# Side-chain swaps in a nanobody against an ArsR family regulator

The target was an ArsR family transcriptional regulator from Pseudomonadota.

Target sequence: MDAFSIQKARREQTRWRVLCWLDAHRPERMTDLALLALVQTLYQDATIHELQRELDYLADRNLLSIKRKGERWAMRLTYQGVDIVEYTVPCPDGIGRPKNPA

Starting nanobody, numbered sequentially along the chain: EVQLVESGGGLVQPGGSLRLSCAASGGTSSIRIWGWFRQAPGKEREFVAAINADEGTTAYADSVKGRFTISADNSKNTAYLQMNSLKPEDTAVYYCAKENRYGGFDWGQGTLVTVSS

In silico complex, binder last:
């Protein structure tokens, strides 16, 4: 697997895991610092900027909303994001959702 | 499905220590990511610590860094939270979480930690 494919998989997995963690935390918002800590259990070298880029990616697609308060971000799933996590709609390209739920 | 049972909560004086345990049973999973969260009265639930038990990588909220240590014993399917130098603001219900095969968390019922004189 080349470096391009590894980075693509990492971005797609990060996007999926963020949606799942937000779903498990509902209805409360989760901060970017808390999400970064969780991402770092998968990708130890993950940075806040890398995470914020993926959060912007998901927000641009209306899968989560971001409340920005200074440098701190707080996220919550939209209804569209919930539909992705619950497998009630097709998953868009760029999100690493497993093909089948349990 | 995974069932999570927390234990070790209680009343402790400021400056004291407490060790929480979380034993997982039922279901099967190769995923080894554990987390601890807490919720103080009238506040939102917040992240405390996480560990990838396969790699040993850990992460902590700034408010507990240096005082709390998360660990896991894969042979016992159990995670621990060692809490040292406890402060009144650490008073909360502490929830264990374990990542499921979908990337989300299964949650325990919570254990109360009270830090008071």
């Amino acid at each position: 697997m080349d470096a391009f494919s590894i980075q693509k998989a990492r971005r797609e997995q990060t996007r999926w895991r963020v949606l799942c963690w937000l779903d498990a935390h509902r209805p409360e918002r989760m901060t970017d610092l808390a999400l970064l800590a969780l991402v770092q259990t998968l990708y130890q070298d993950a940075t806040i900027h890398e995470l914020q880029r993926e959060l912007d990616y998901l927000a641009d697609r209306n899968l989560l909303s971001i409340k920005r308060k200074g440098e701190r971000w707080a996220m919550r799933l939209t209804y569209q994001g919930v539909d992705i996590v619950e497998y009630t709609v097709p998953c868009p390209d760029g999100i690493g959702r497993p093909k089948n739920p349990a | 499905e995974v069932q999570l049972v927390e234990s070790g909560g209680g009343l402790v004086q400021p400056g004291g220590s407490l060790r929480l345990s979380c034993a997982a049973s039922g279901g099967t999973s190769s995923i080894r990511i554990w987390g601890w969260f807490r919720q103080a009265p009238g506040k939102e639930r917040e992240f405390v610590a996480a560990i990838n038990a396969d790699e040993g990588t850990t992460a902590y909220a700034d408010s507990v860094k240096g005082r709390f240590t998360i660990s896991a014993d894969n042979s016992k399917n159990t995670a621990y939270l060692q809490m040292n130098s406890l402060k009144p603001e650490d008073t909360a219900v502490y929830y264990c979480a374990k990542e499921n095969r979908y990337g989300g968390f299964d949650w325990g019922q919570g254990t109360l930690v009270t830090v008071s004189s």

All structures and effects on binding were computed predictions, and none was measured.

## F105I

With F105I in its CDR3, the nanobody was predicted to engage the target worse than the starting design did. Neither could be placed reliably on the target, so no contacts explained the difference. The starting design was kept.

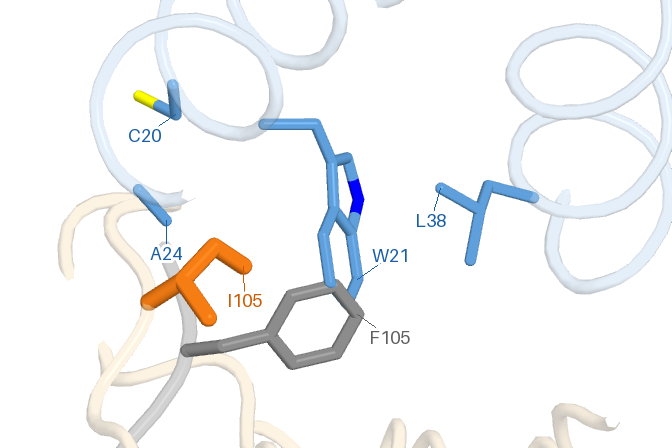
F105I near target C20, W21, A24 and L38, with the old side chain gray, the new one orange and target residues blue. These views use one predicted model apiece and draw its polar contacts as dashes; only those that persist from model to model count as bonds in the text.

## Y102R

Carrying Y102R in CDR3, the nanobody was predicted to bind far better than the starting design, and it took up a well-defined pose. The arginine formed a salt bridge with target D23, packed against target V85 and hydrogen-bonded to that residue's backbone. Its own backbone bonded to target W16. A long, positive side chain can reach both an acid and a backbone carbonyl, which probably anchored the loop. This mutant became the best design so far.

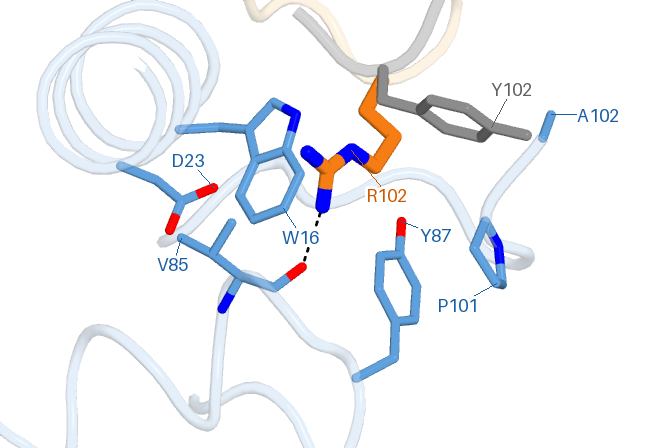
Y102R with target W16, D23, V85, Y87, P101 and A102.

## E99L

Engineered into CDR3 of the best design so far, E99L greatly weakened predicted binding. The glutamate had formed a salt bridge with target R17, and the leucine mutant had no reliable pose. Leucine cannot pair with a charge, so the lost bridge was the likely cause. E99 stayed.

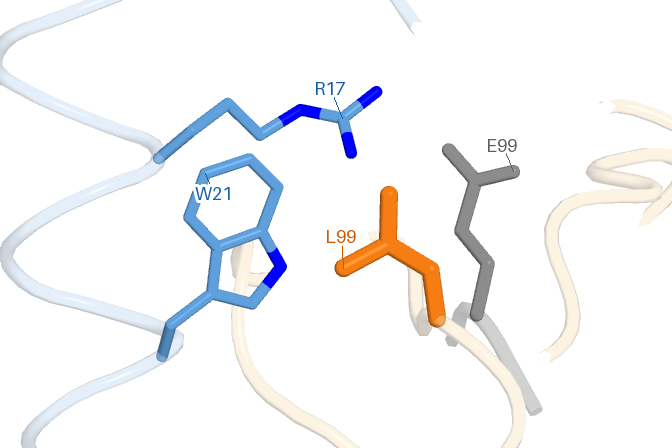
E99L laid onto the earlier design's pose, with target R17 and W21.

## G103Y

Given G103Y in CDR3, the model expected weaker binding than for the best design so far. The glycine backbone had hydrogen-bonded to target R17 and W21. Tyrosine instead packed against target W16, R17, C20 and P98, while binder F105 gained contact with target A24. The added packing apparently did not repay the lost bonds, which may have needed glycine's small size and flexibility. G103 was retained.

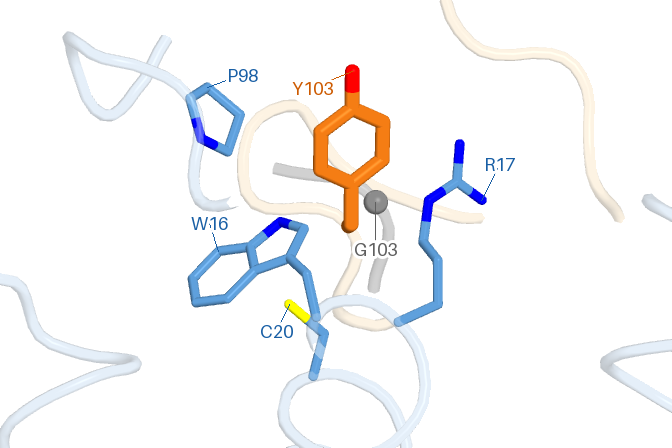
G103Y with target W16, R17, C20 and P98.

## F105Y

Grafting F105Y onto the best design so far sharply loosened its predicted grip. The phenylalanine had rested against target W21 and L38. Tyrosine hydrogen-bonded to W21 and packed against it and target A24, but left L38. Binder T57 gained a bond to the target T41 backbone, while binder G103 lost its bonds to target R17 and W21. Accommodating the hydroxyl may have shifted CDR3, and the swap was dropped.

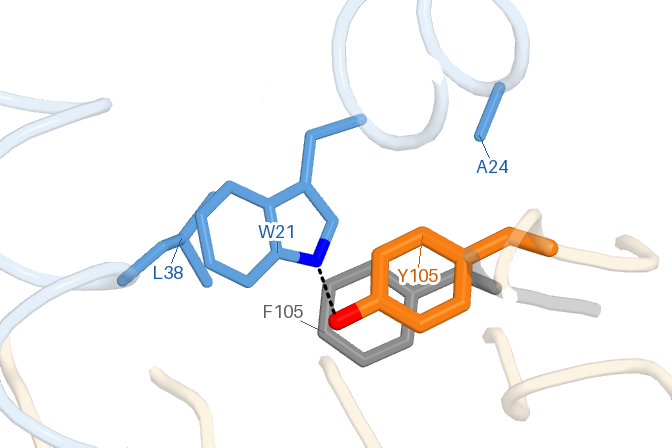
F105Y with target W21, A24 and L38.

## R101P

With R101P in CDR3, the target was predicted to be engaged less well than by the best design so far. The arginine had packed against target A102 and hydrogen-bonded to its backbone, whereas proline made no lasting contact. Proline lacks both the reach and the hydrogen-bond donors, and may also have constrained the loop. R101 stayed.

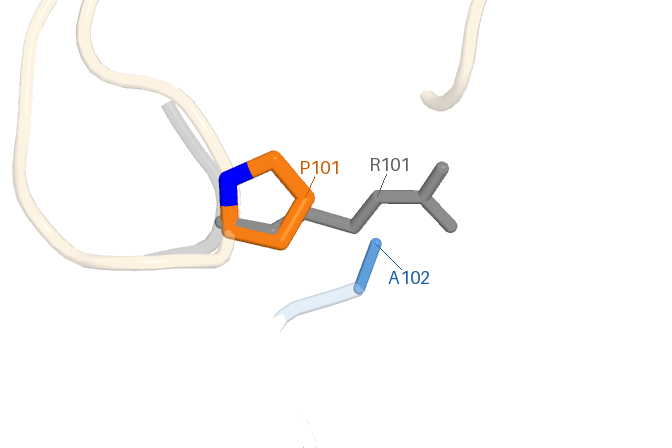
R101P with target A102.

## F105M

Carrying F105M, the nanobody was expected to bind far worse than the best design so far. The ring that had packed against target W21 and L38 was gone, and no dependable pose emerged. Together with the isoleucine and tyrosine mutants, this suggested that the site preferred a flat, wholly nonpolar ring. F105 was kept.

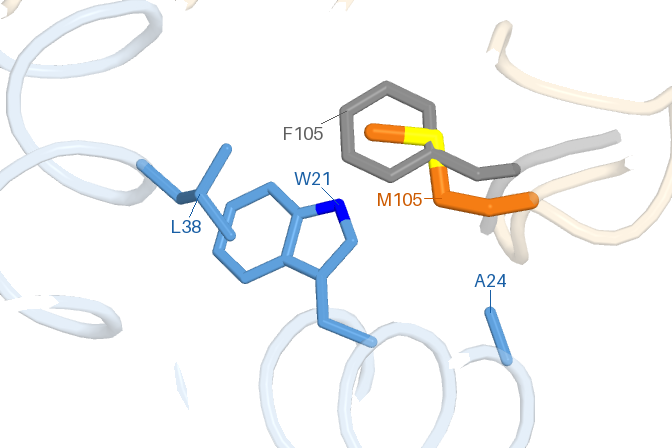
F105M with target W21, A24 and L38.

## A50L

Introduced into CDR2 of the best design so far, A50L greatly weakened modelled binding. Alanine had only grazed target L38 and T41, and the leucine mutant could not be placed with confidence. That light contact may have marked a tight space with no room for a larger side chain. The swap was discarded.

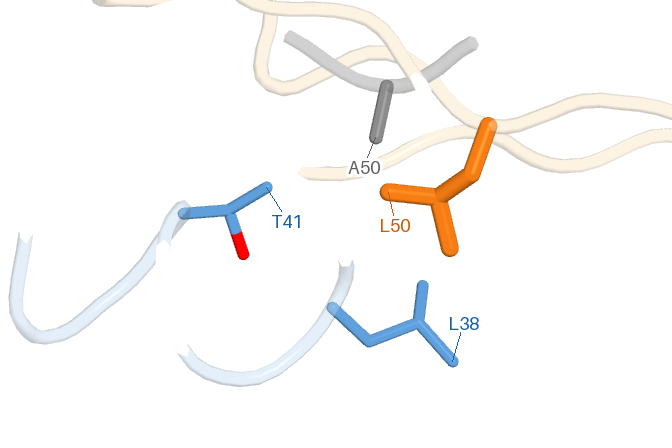
A50L with target L38 and T41.

## R32E

Given R32E in CDR1, the model expected much weaker binding than for the best design so far. The arginine had sat close to the like charge of target R17, so an acid might have seemed a natural partner, yet the mutant had no reliable pose. The contacts did not explain this, and R32 stayed.

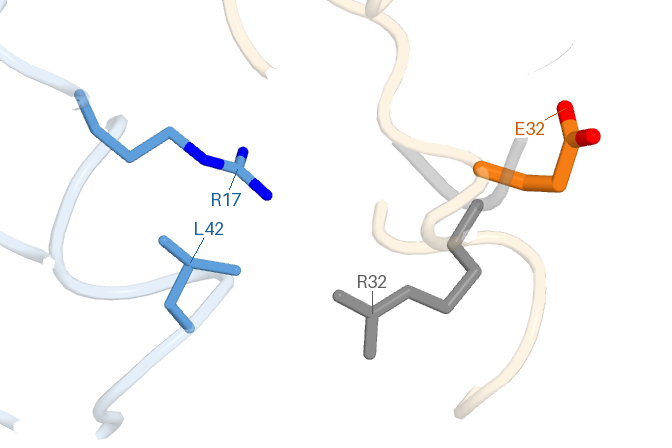
R32E with target R17 and L42.

## R32V

Grafting R32V onto the best design so far also loosened its predicted grip severely. Valine removed the positive charge near target R17 without adding a negative one, and the pose again became uncertain. The arginine perhaps supported the nanobody's own loops in a way that neither replacement could. It was retained.

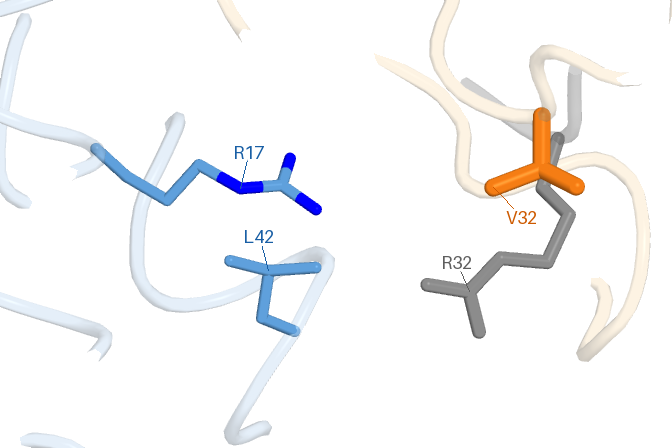
R32V with target R17 and L42.

## I33V

With I33V in CDR1, predicted engagement was far poorer than for the best design so far. Isoleucine had packed against target L42, and the valine mutant had no settled pose. Valine is just one carbon smaller, which suggested that this hydrophobic contact needed a close fit. I33 stayed.

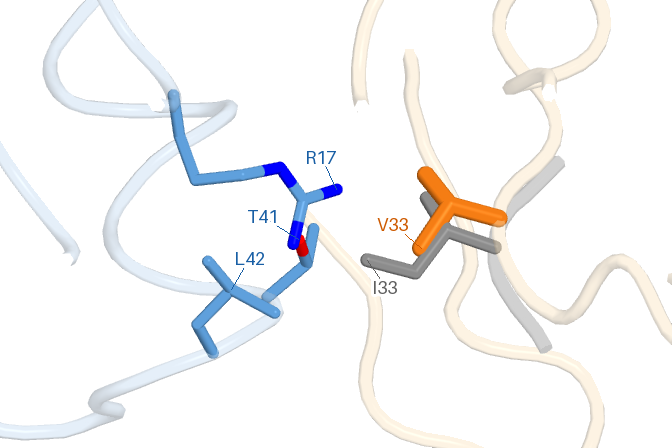
I33V with target R17, T41 and L42.

## T57Y

Carrying T57Y in CDR2, the nanobody was predicted to bind far better than the best design so far. Threonine had packed against target Q44 alone, while tyrosine reached both Q44 and target T41. The broad ring probably covered more of the surface at the end of this target helix. The swap joined Y102R in the new best design.

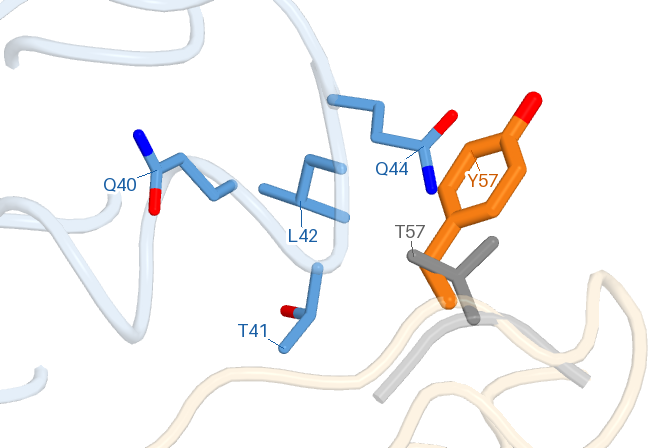
T57Y with target Q40, T41, L42 and Q44.

## Y57E

Engineered into that design, Y57E greatly reduced predicted binding. Glutamate still packed against target Q44 and gained a hydrogen bond to it, but lost contact with target T41. As with the original threonine, touching Q44 alone seemed a poor substitute for a ring spanning both residues. Y57 was kept.

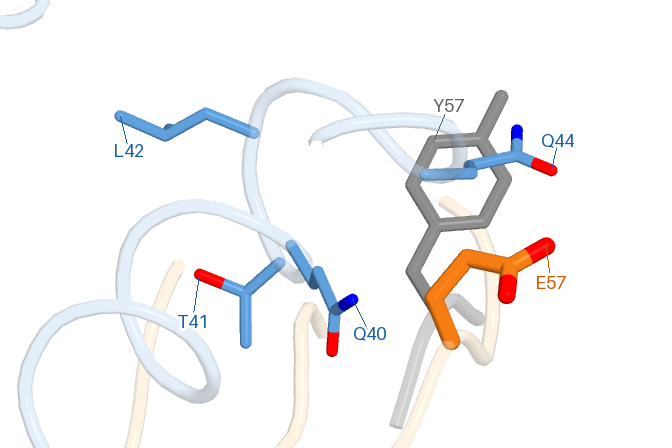
Y57E with target Q40, T41, L42 and Q44.

## A59T

Given A59T in CDR2, the model expected improved binding over the best design so far. Alanine had packed against target A37. Threonine kept that contact, hydrogen-bonded to the A37 backbone and also packed against target Q40. Its hydroxyl and methyl groups probably suited this partly polar helix surface. The swap was carried forward with T57Y/Y102R.

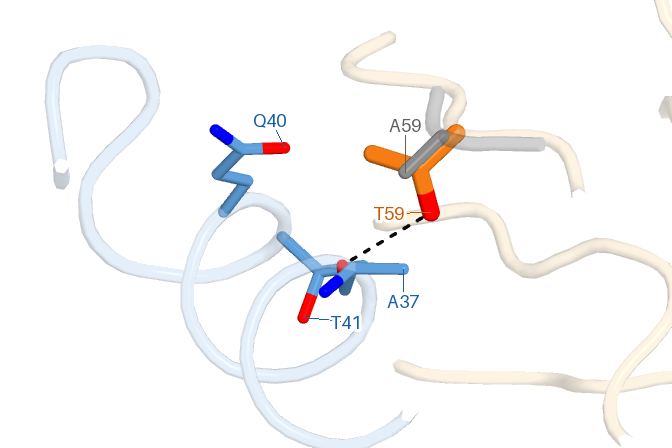
A59T with target A37, Q40 and T41.

## A50L with Y57 and T59 present

Grafting A50L onto the updated design sharply loosened its predicted grip. Alanine still only brushed target L38 and T41, and leucine again left no reliable pose. The stronger neighboring contacts apparently could not offset the extra bulk, so A50 stayed.

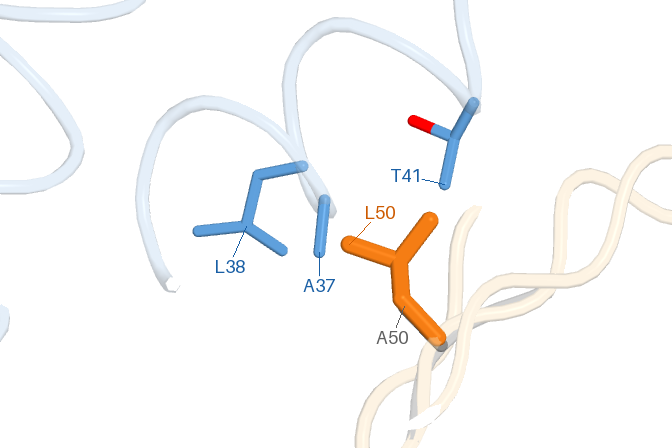
A50L laid onto the earlier design's pose, with target A37, L38 and T41.

## I33Y

With I33Y in place, the target was predicted to be engaged far less well than by the best design so far. Isoleucine by now packed against target T41 and L42, and tyrosine touched the same residues, so the contacts alone did not explain the drop. Since smaller valine had also fared poorly, isoleucine's particular shape probably mattered. It was retained.

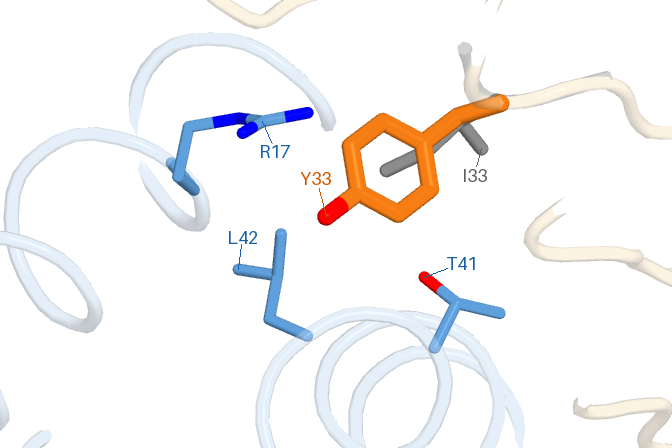
I33Y with target R17, T41 and L42.

## A50H

Carrying A50H, the nanobody was expected to bind far worse than the best design so far. Histidine put a polar ring where alanine had lightly touched target L38 and T41, and no dependable pose resulted. Histidine and leucine differ in chemistry but are both larger than alanine, which pointed to crowding. The swap was dropped.

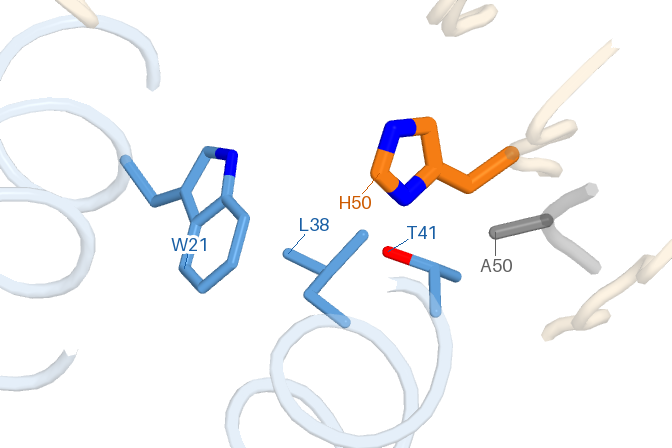
A50H with target W21, L38 and T41.

## The resulting design

The best design overall carried T57Y/A59T/Y102R. It was predicted to bind far better than the starting nanobody, with a confidently modelled interface.

Final sequence: EVQLVESGGGLVQPGGSLRLSCAASGGTSSIRIWGWFRQAPGKEREFVAAINADEGYTTYADSVKGRFTISADNSKNTAYLQMNSLKPEDTAVYYCAKENRRGGFDWGQGTLVTVSS

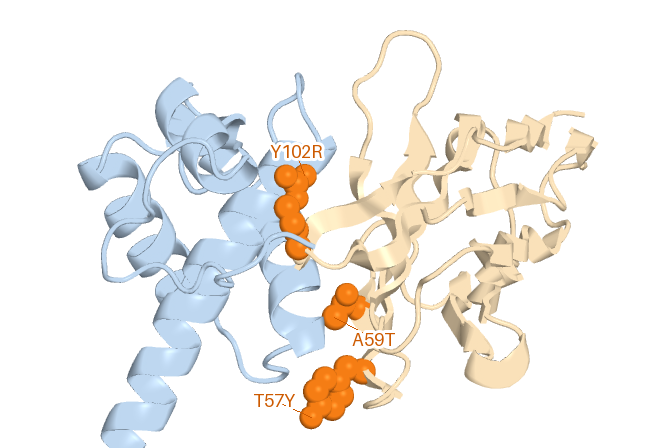
The final complex, with the target pale blue, the nanobody pale orange and the side chains that differ from the start as orange spheres.

## What the predictions favor for this target

In CDR3, the predictions favored arginine at 102 for target D23 and the V85 backbone, glutamate at 99 for target R17, and phenylalanine at 105 against target W21 and L38. They also favored glycine at 103, whose backbone bonded to target R17 and W21, and arginine at 101 beside target A102.

Along the target stretch from A37 to Q44, they favored tyrosine at binder position 57 across T41 and Q44, threonine at 59 on A37 and Q40, and isoleucine at 33 against T41 and L42.

Other modelled contacts were never tested by a swap. Binder N52 bonded to the target T41 backbone. In the framework, F37 packed against target H25 and M30, F47 against target A34, A37 and L38, and W107 against target A24, while Q39, E44 and R45 gathered around target E28.

The predictions argued against adding bulk at binder positions 50 and 103, resizing I33, and replacing R32 merely because it lay near a like charge. They also disfavored trading established contacts for a new hydrogen bond, as in F105Y and Y57E. The hydrogen bond added by A59T, which was predicted to help, came with the existing packing intact.